Fitting a nanobody to the helices of LYR motif-containing protein 4

A protein surface that mixes aromatic rings, aliphatic side chains and charges makes competing demands on a binder. Nonpolar groups gain from being covered, while polar groups need new partners to replace the water they lose. The mostly helical site on LYR motif-containing protein 4, from ray-finned fish (Actinopterygii), poses this problem for a nanobody.

Target sequence: MAASSRTQVISLYRMMLMESKKFPSYNYRTYALRRVRDAFRANRTEKDPKTVERLMVEGRQTLALIQRQ

Starting nanobody: QVQLQESGGGLVQAGGSLRLSCAASGRTSSIYDMGWFRQAPGKEREFVATVRWRAGYTVYADFVKGRFTLSRDNAKNMVYLQMNSLKPEDTAVYYCGAIRNVFGMFEEGEYDYWGQGTQVTVSS

A model of the two together, with the target as the first chain:
């Protein structure tokens, strides 16, 4: 994974954490934060460019849904 | 690529209990979460509960208030929704759903696969 791609992944991760912290329900907030952390950890070593691109698209889609709430 | 089949719906008296089952088949290795939504007539589908398939931790909608318990059986690719202290307001079609998106949480639009639904009717 290229350095700029890794930077984009970290940026998406941080934005998803920021939005997840805004859930007013403790249960929803706790679940959301765990999901984001686990997803980042599971994909930190992913090197296949097609897989990385798919994950970025999926993450941006989820981020947009959270922000629209 | 993934098929979901619900069972266990029916008619039950208020205060009673019912256990819903959902069986997943097909390419189940692509699933990150499985859970339940419900839809009463004239209403939008609403989130009930979901479980992170591999890790086993769950989240429930606020209206559940401890009345429902979601569990899983990884060996059988099953999730179960144990519903206790049922109220007439719980009357709905209950849908099993599954998420392929590793970042998906509890929004209806994030669920990629759905079952046919099973009717739960709670009489007063």
């Amino acid at each position: 994974m290229a350095a700029s791609s890794r930077t984009q992944v970290i940026s998406l991760y941080r934005m998803m954490l920021m939005e997840s912290k805004k859930f007013p329900s403790y249960n929803y907030r706790t679940y959301a934060l765990r999901r984001v952390r686990d997803a980042f950890r599971a994909n930190r070593t992913e090197k296949d460019p097609k897989t990385v691109e798919r994950l970025m698209v999926e993450g941006r889609q989820t981020l947009a849904l959270i922000q629209r709430q | 690529q993934v098929q979901l089949q619900e069972s266990g719906g029916g008619l039950v008296q208020a205060g009673g209990s019912l256990r819903l089952s959902c069986a997943a088949s097909g390419r189940t290795s692509s699933i990150y979460d499985m859970g339940w939504f419900r839809q009463a007539p004239g209403k939008e589908r609403e989130f009930v509960a979901t479980v992170r398939w591999r890790a086993g931790y769950t989240v429930y909608a606020d209206f559940v208030k401890g009345r429902f318990t979601l569990s899983r059986d990884n060996a059988k690719n099953m999730v179960y929704l144990q519903m206790n202290s049922l109220k007439p307001e719980d009357t709905a079609v209950y849908y099993c759903g599954a998420i392929r998106n590793v970042f998906g949480m509890f929004e209806e639009g994030e669920y990629d696969y759905w079952g046919q639904g099973t009717q739960v009717t709670v009489s007063s």

Every structure and outcome here is computed, and none comes from a binding experiment. Residues are numbered sequentially along each chain, without an antibody numbering scheme. Each round mutates the incumbent, the best nanobody so far, and is judged against it.

Round 1 combines R52N and M105P. In CDR2, Arg52 lies against the target's Arg35, close to a like charge, while Met105 in CDR3 packs on the target's Ala32 and Ile66. The pair is predicted to weaken binding, and no reliable pose emerges. Proline may cost nonpolar contact and constrain the loop, but its effect cannot be separated from that of Asn52.

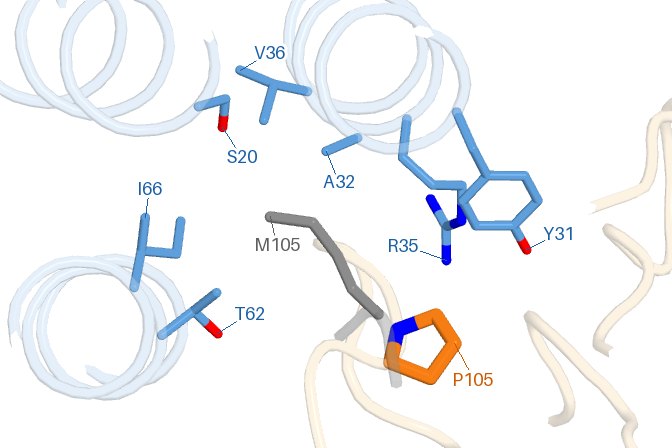
M105P near target Ala32, Arg35 and Ile66, with the old side chain gray, the new one orange and target residues blue. Here and below, any dashes link polar atoms that lie close in one sampled model; the description keeps to bonds found in a majority of the models.

Round 2 pairs A55N, at a CDR2 position with no steady target contact, with F106Y in CDR3, where phenylalanine nestles among the target's Phe23, Tyr28 and Tyr31. Predicted affinity falls sharply, and the variant cannot be placed with confidence. An added hydroxyl might be hard to accommodate among those rings, although Asn55 could also be responsible.

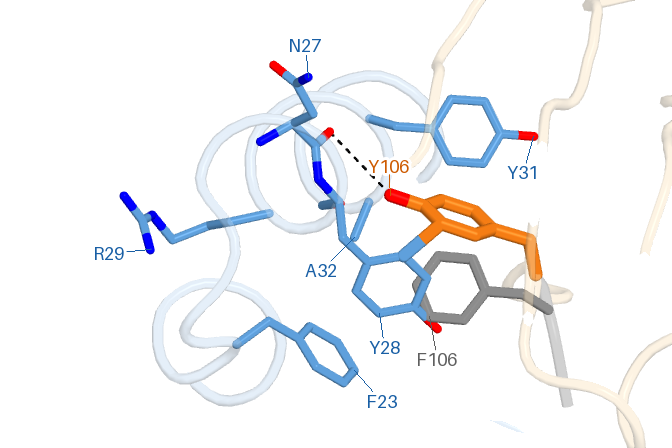
F106Y beside target Phe23, Tyr28 and Tyr31.

Round 3 tries F103Y alone. Phe103 in CDR3 fills a pocket lined by the target's Met16, Ala39, Glu58, Gly59 and Thr62. The modelled interaction is about as strong as before, so the incumbent stays. Tyrosine keeps that packing and hydrogen bonds to the target's Asn43 and, through its backbone, Arg35. These bonds may only repay the cost of taking polar groups out of water.

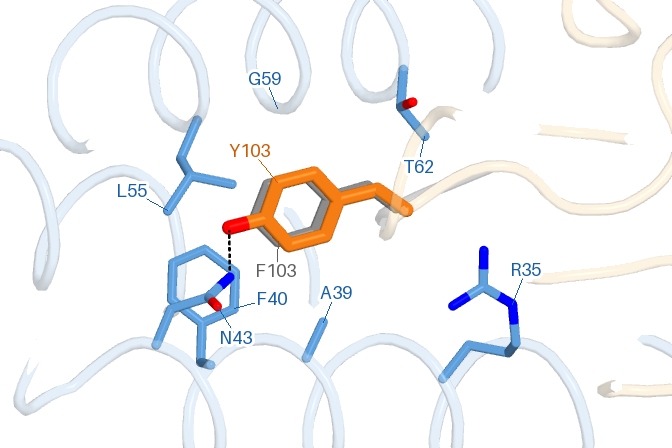
F103Y among target Arg35, Ala39, Asn43 and Thr62.

Round 4 makes T58V in CDR2, where threonine only grazes the target's Tyr31. Predicted affinity is essentially unchanged, and threonine stays. The similarly shaped valine makes the same faint contact, so the hydroxyl probably matters little to the interface.

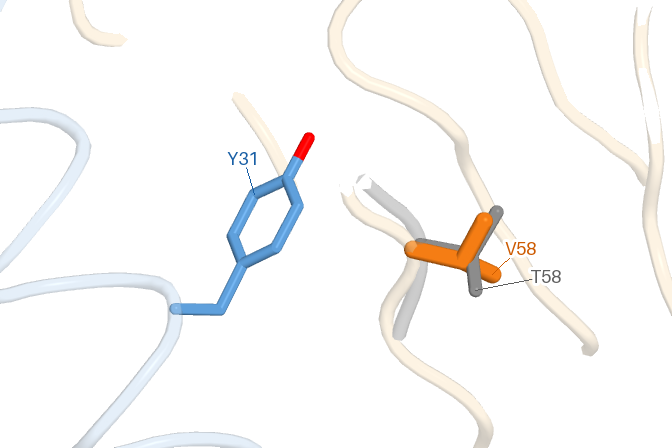
T58V near target Tyr31.

Round 5 joins D33G to F106M. Asp33 in CDR1 forms a salt bridge with the target's Arg35 and a hydrogen bond to its Tyr31, and Phe106 sits in the target's aromatic cluster. This variant is expected to be a much weaker binder, and it has no dependable pose. Losing the carboxylate or trading a flat ring for a flexible chain could each explain the drop.

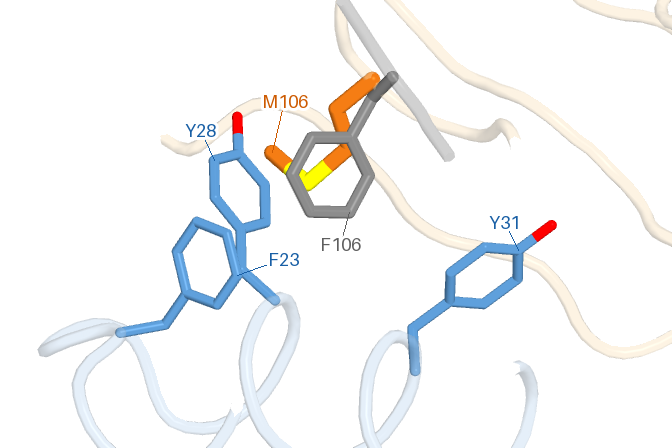
F106M laid onto the earlier design's pose, with target Phe23, Tyr28 and Tyr31.

Round 6 changes only Asp33, the partner of the target's Arg35 and Tyr31, through D33Y. The modelled interaction gets far weaker, with no convincing arrangement of the two chains. Tyrosine is bulky and neutral, so the likely causes are the lost salt bridge, crowding, or both.

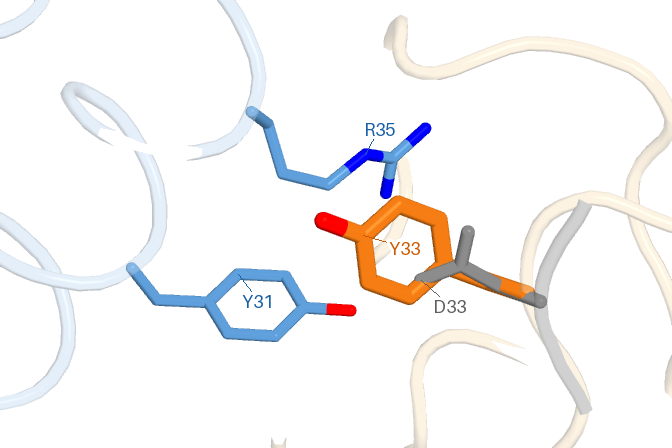
D33Y laid onto the earlier design's pose, with target Tyr31 and Arg35.

Round 7 introduces V51I in CDR2, where valine has only a glancing contact with the target's Tyr31. Predicted binding holds level, and the mutation is not kept. Isoleucine is just as peripheral, so its extra carbon apparently finds nothing useful to cover.

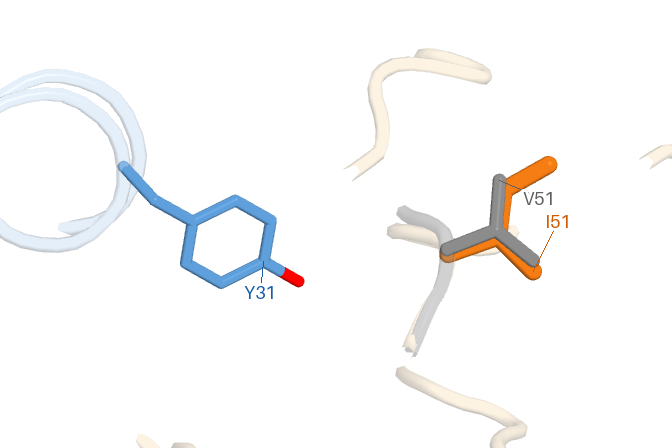
V51I near target Tyr31.

Round 8 combines D33E and G104F. Asp33 pairs with the target's Arg35 and bonds to its Tyr31, while Gly104 in CDR3 makes a backbone hydrogen bond to the same arginine. Predicted affinity drops steeply, and the pose is uncertain. Glutamate preserves the charge but may reach too far, and a phenyl ring may not fit where glycine lets the backbone approach closely. Either could be the cause.

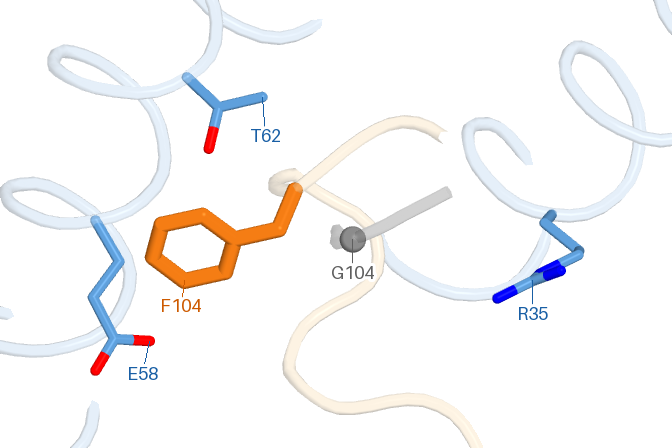
G104F with target Arg35, Glu58 and Thr62.

Round 9 brings together T50Q and F103W. Thr50 in CDR2 rests on the target's Tyr31, and Phe103 occupies the pocket around the target's Met16 and Ala39. The variant is expected to be a stronger binder and becomes the incumbent, carrying both mutations forward.

Gln50 hydrogen bonds to the target's Tyr31. Trp103 retains the pocket contacts, extends to the target's Phe40 and hydrogen bonds to the backbone of its Leu55. Nearby, the binder's Asn101 gains a backbone hydrogen bond to target Arg35, and its Glu110 packs against and bonds to target Thr62. A larger ring with its own hydrogen bond donor plausibly suits the pocket, but the credit cannot be divided between the mutations.

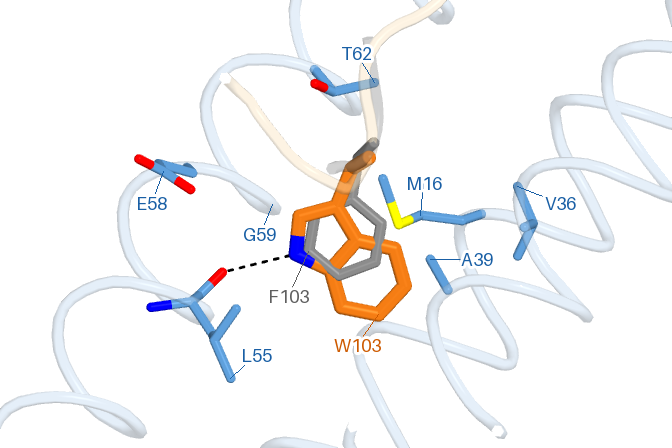
F103W among target Met16, Ala39, Leu55 and Thr62.

Round 10 tests V51M, again at the valine that skims the target's Tyr31. Predicted affinity scarcely moves, and valine remains. Methionine makes the same marginal contact, suggesting that extra length here does not reach into the interface.

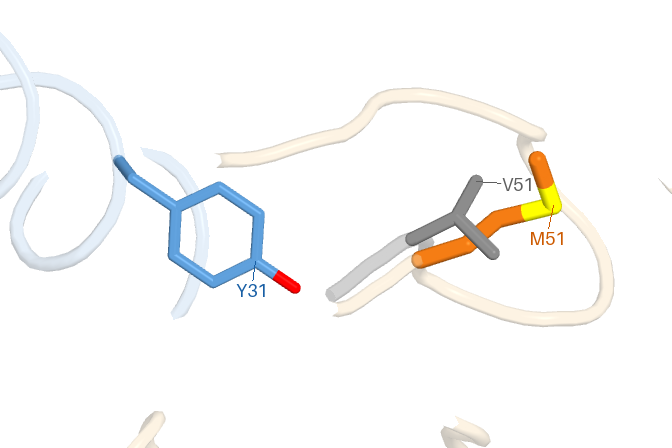
V51M near target Tyr31.

Round 11 makes F106R, replacing the ring that contacts the target's Phe23, Tyr28 and Tyr31. The mutation is predicted to weaken binding. Of those partners, arginine keeps only Tyr28. The binder's Val102 picks up target Ala39, while its Trp103 loses target Phe40. A flexible, charged chain probably fills the aromatic cluster less well than a compact, nonpolar ring.

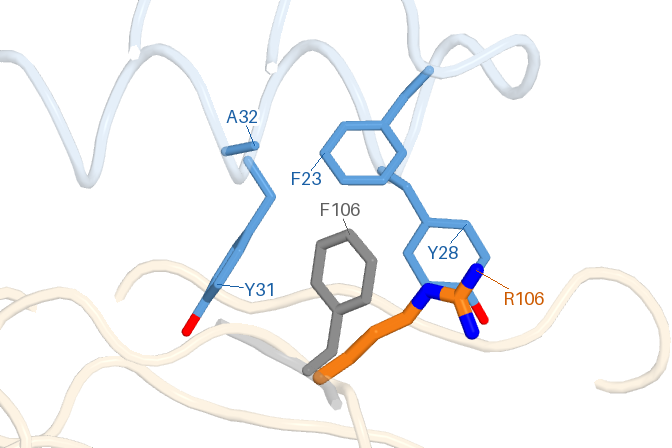
F106R with target Phe23, Tyr28, Tyr31 and Ala32.

Round 12 applies W103N to the tryptophan that fills the target's pocket and bonds to its Leu55 backbone. The result is expected to be a far weaker binder, and no trustworthy pose is found. Small, polar asparagine probably leaves empty much of the space that phenylalanine, tyrosine and tryptophan can all occupy.

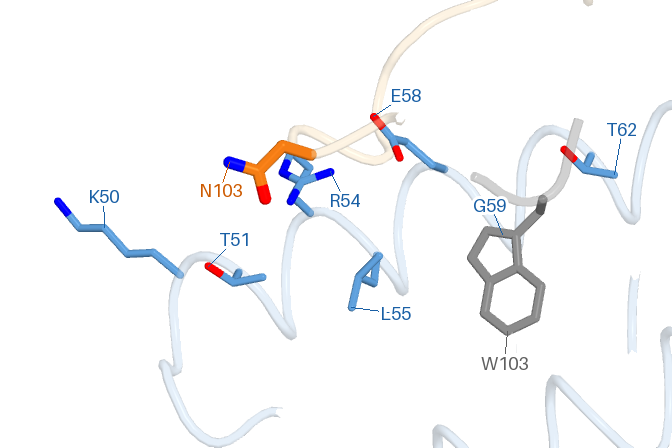
W103N laid onto the earlier design's pose, with target Leu55, Glu58, Gly59 and Thr62.

Round 13 couples V59F with W103T. Val59 in CDR2 leans on the target's Tyr28 and Tyr31, while Trp103 sits in the pocket. The modelled interaction gets much weaker, and the placement is unreliable. Another small residue at 103 could account for this, as the previous round suggests, which leaves the effect of Phe59 unknown.

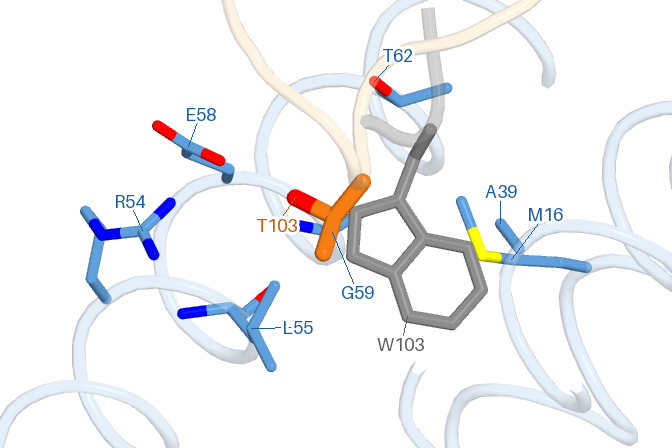
W103T laid onto the earlier design's pose, with target Met16, Ala39, Leu55 and Thr62.

Round 14 tries R100Y in CDR3, where arginine brushes the target's Glu58. Predicted affinity stays about the same, and arginine is retained. Tyrosine touches the glutamate just as lightly, so the opposite charges were probably contributing little.

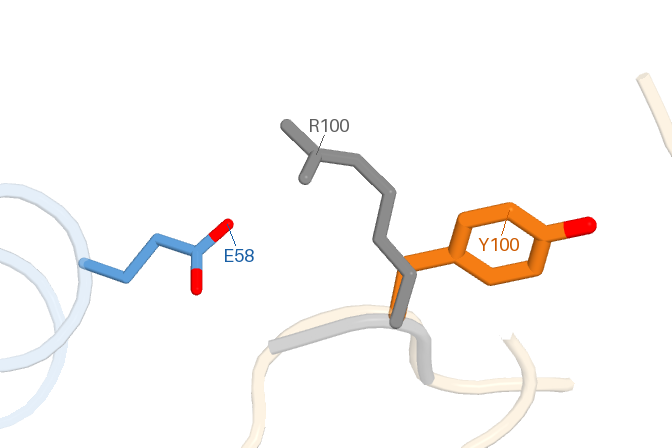
R100Y near target Glu58.

Round 15 shortens Val51, on the fringe of the target's Tyr31, with V51A. No clear change in binding is predicted, and the incumbent stands. Alanine has no steady target contact. With larger and smaller residues faring alike, this position appears to carry little of the interface.

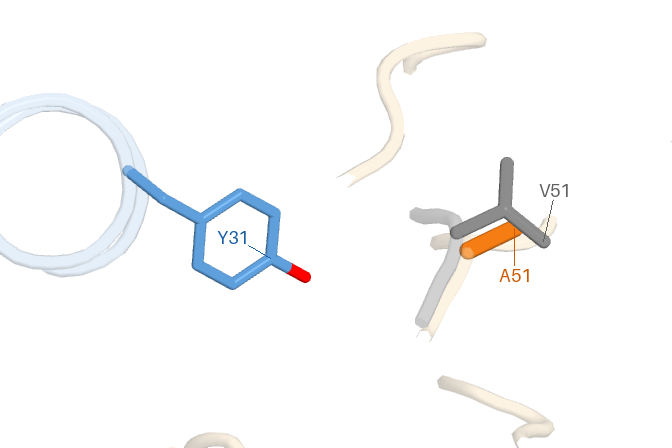
V51A near target Tyr31.

Round 16 combines Y32W and V59D. The binder's Tyr32 in CDR1 has slight contact with target Arg35, and its Val59 lies against target Tyr28 and Tyr31. The pair is predicted to weaken binding greatly and yields no credible pose. Burying a carboxylate against aromatic rings is likely to be costly, though the bulkier Trp32 may contribute.

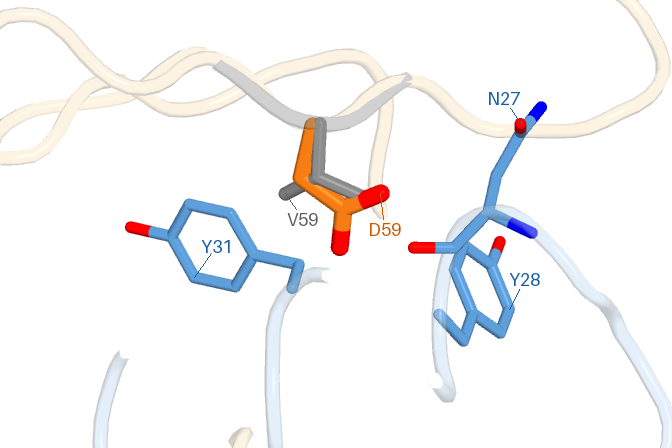
V59D laid onto the earlier design's pose, with target Asn27, Tyr28 and Tyr31.

Round 17 makes G109L in CDR3, where glycine just reaches the target's Leu65. The modelled interaction is roughly unchanged, so glycine stays. The new leucine does pack on Leu65, and the contacts do not explain why this brings no gain.

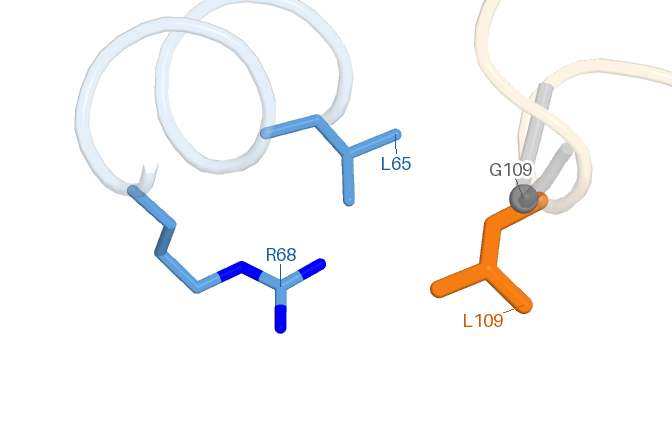
G109L beside target Leu65 and Arg68.

Round 18 introduces E107L in CDR3, where glutamate touches and hydrogen bonds to the target's Gln69. Predicted affinity rises, and this variant becomes the incumbent. Leucine gives up the hydrogen bond but packs on the target's Leu65, Ile66 and Gln69. The binder's Met105 gains contact with target Thr62, while its Asn101 loses the backbone bond to target Arg35. Covering the nonpolar patch is probably worth more than a polar contact that water can readily replace.

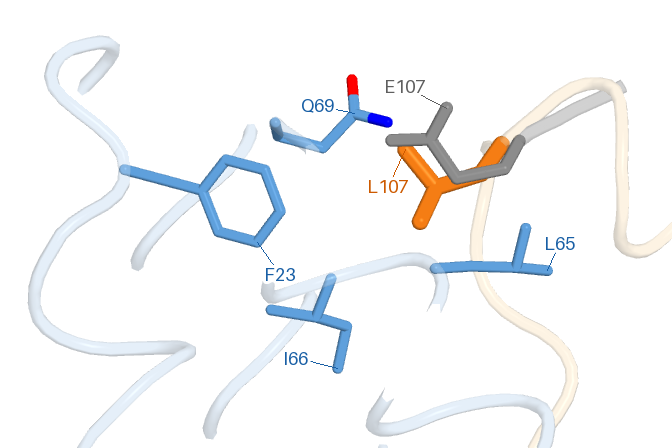
E107L with target Leu65, Ile66 and Gln69.

Round 19 makes R52Y, changing the binder arginine that presses against the target's positively charged Arg35. The modelled interaction gets far stronger, and the mutation is kept. Tyrosine still packs on Arg35, probably removing the repulsion while offering a ring that suits the guanidinium group. Asparagine also removed the charge in round 1, but it has no ring and came with Pro105.

The contacts shift elsewhere too. The binder's Asp62 and Val102 gain backbone hydrogen bonds to target Tyr28 and Glu58, respectively, and its Trp103 reaches target Val36. Its Asp33 loses the bond to target Tyr31 but keeps the salt bridge, and its Met105 loses contact with target Arg35.

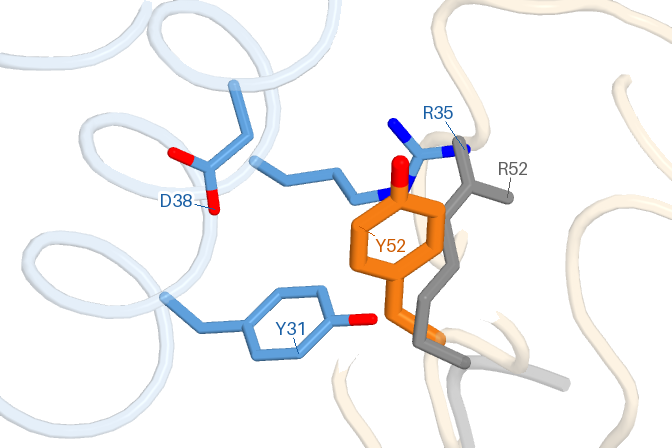
R52Y with target Tyr31, Arg35 and Asp38.

The best design overall carries T50Q, R52Y, F103W and E107L. It is expected to be a much stronger binder than the starting nanobody, and its interface is modelled with confidence.

Final nanobody: QVQLQESGGGLVQAGGSLRLSCAASGRTSSIYDMGWFRQAPGKEREFVAQVYWRAGYTVYADFVKGRFTLSRDNAKNMVYLQMNSLKPEDTAVYYCGAIRNVWGMFLEGEYDYWGQGTQVTVSS

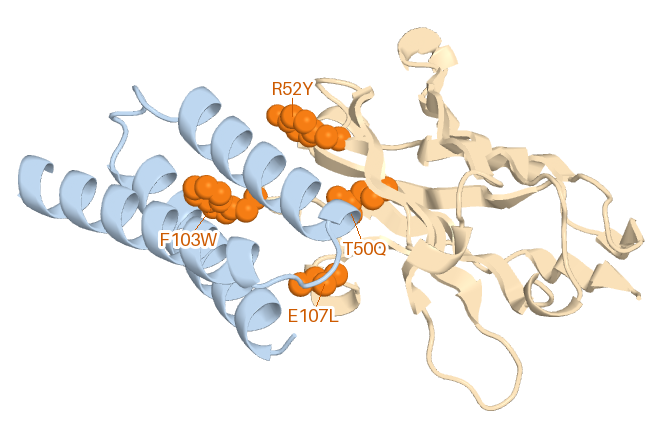
The final complex, with the target pale blue, the binder pale orange and side chains that differ from the start as orange spheres.

For this target, the predictions favor a large aromatic residue at binder position 103, filling the pocket around target Met16, Ala39 and Phe40. Tryptophan there belongs to the best design, together with Gln50 bonding to target Tyr31. They also favor phenylalanine at 106 in the target's aromatic cluster and leucine at 107 over target Leu65 and Ile66. The target's Arg35 appears best served by aspartate at binder position 33 and a neutral ring at 52. The binder's Val59, Gly104 and Met105 seem worth preserving, although they were changed only in pairs.

The predictions argue against a small polar residue at 103, a positive charge at 52 or 106, and a bulky neutral replacement for Asp33. The substitutions tried at the binder's peripheral positions 51, 58, 100 and 109 make little difference to predicted affinity.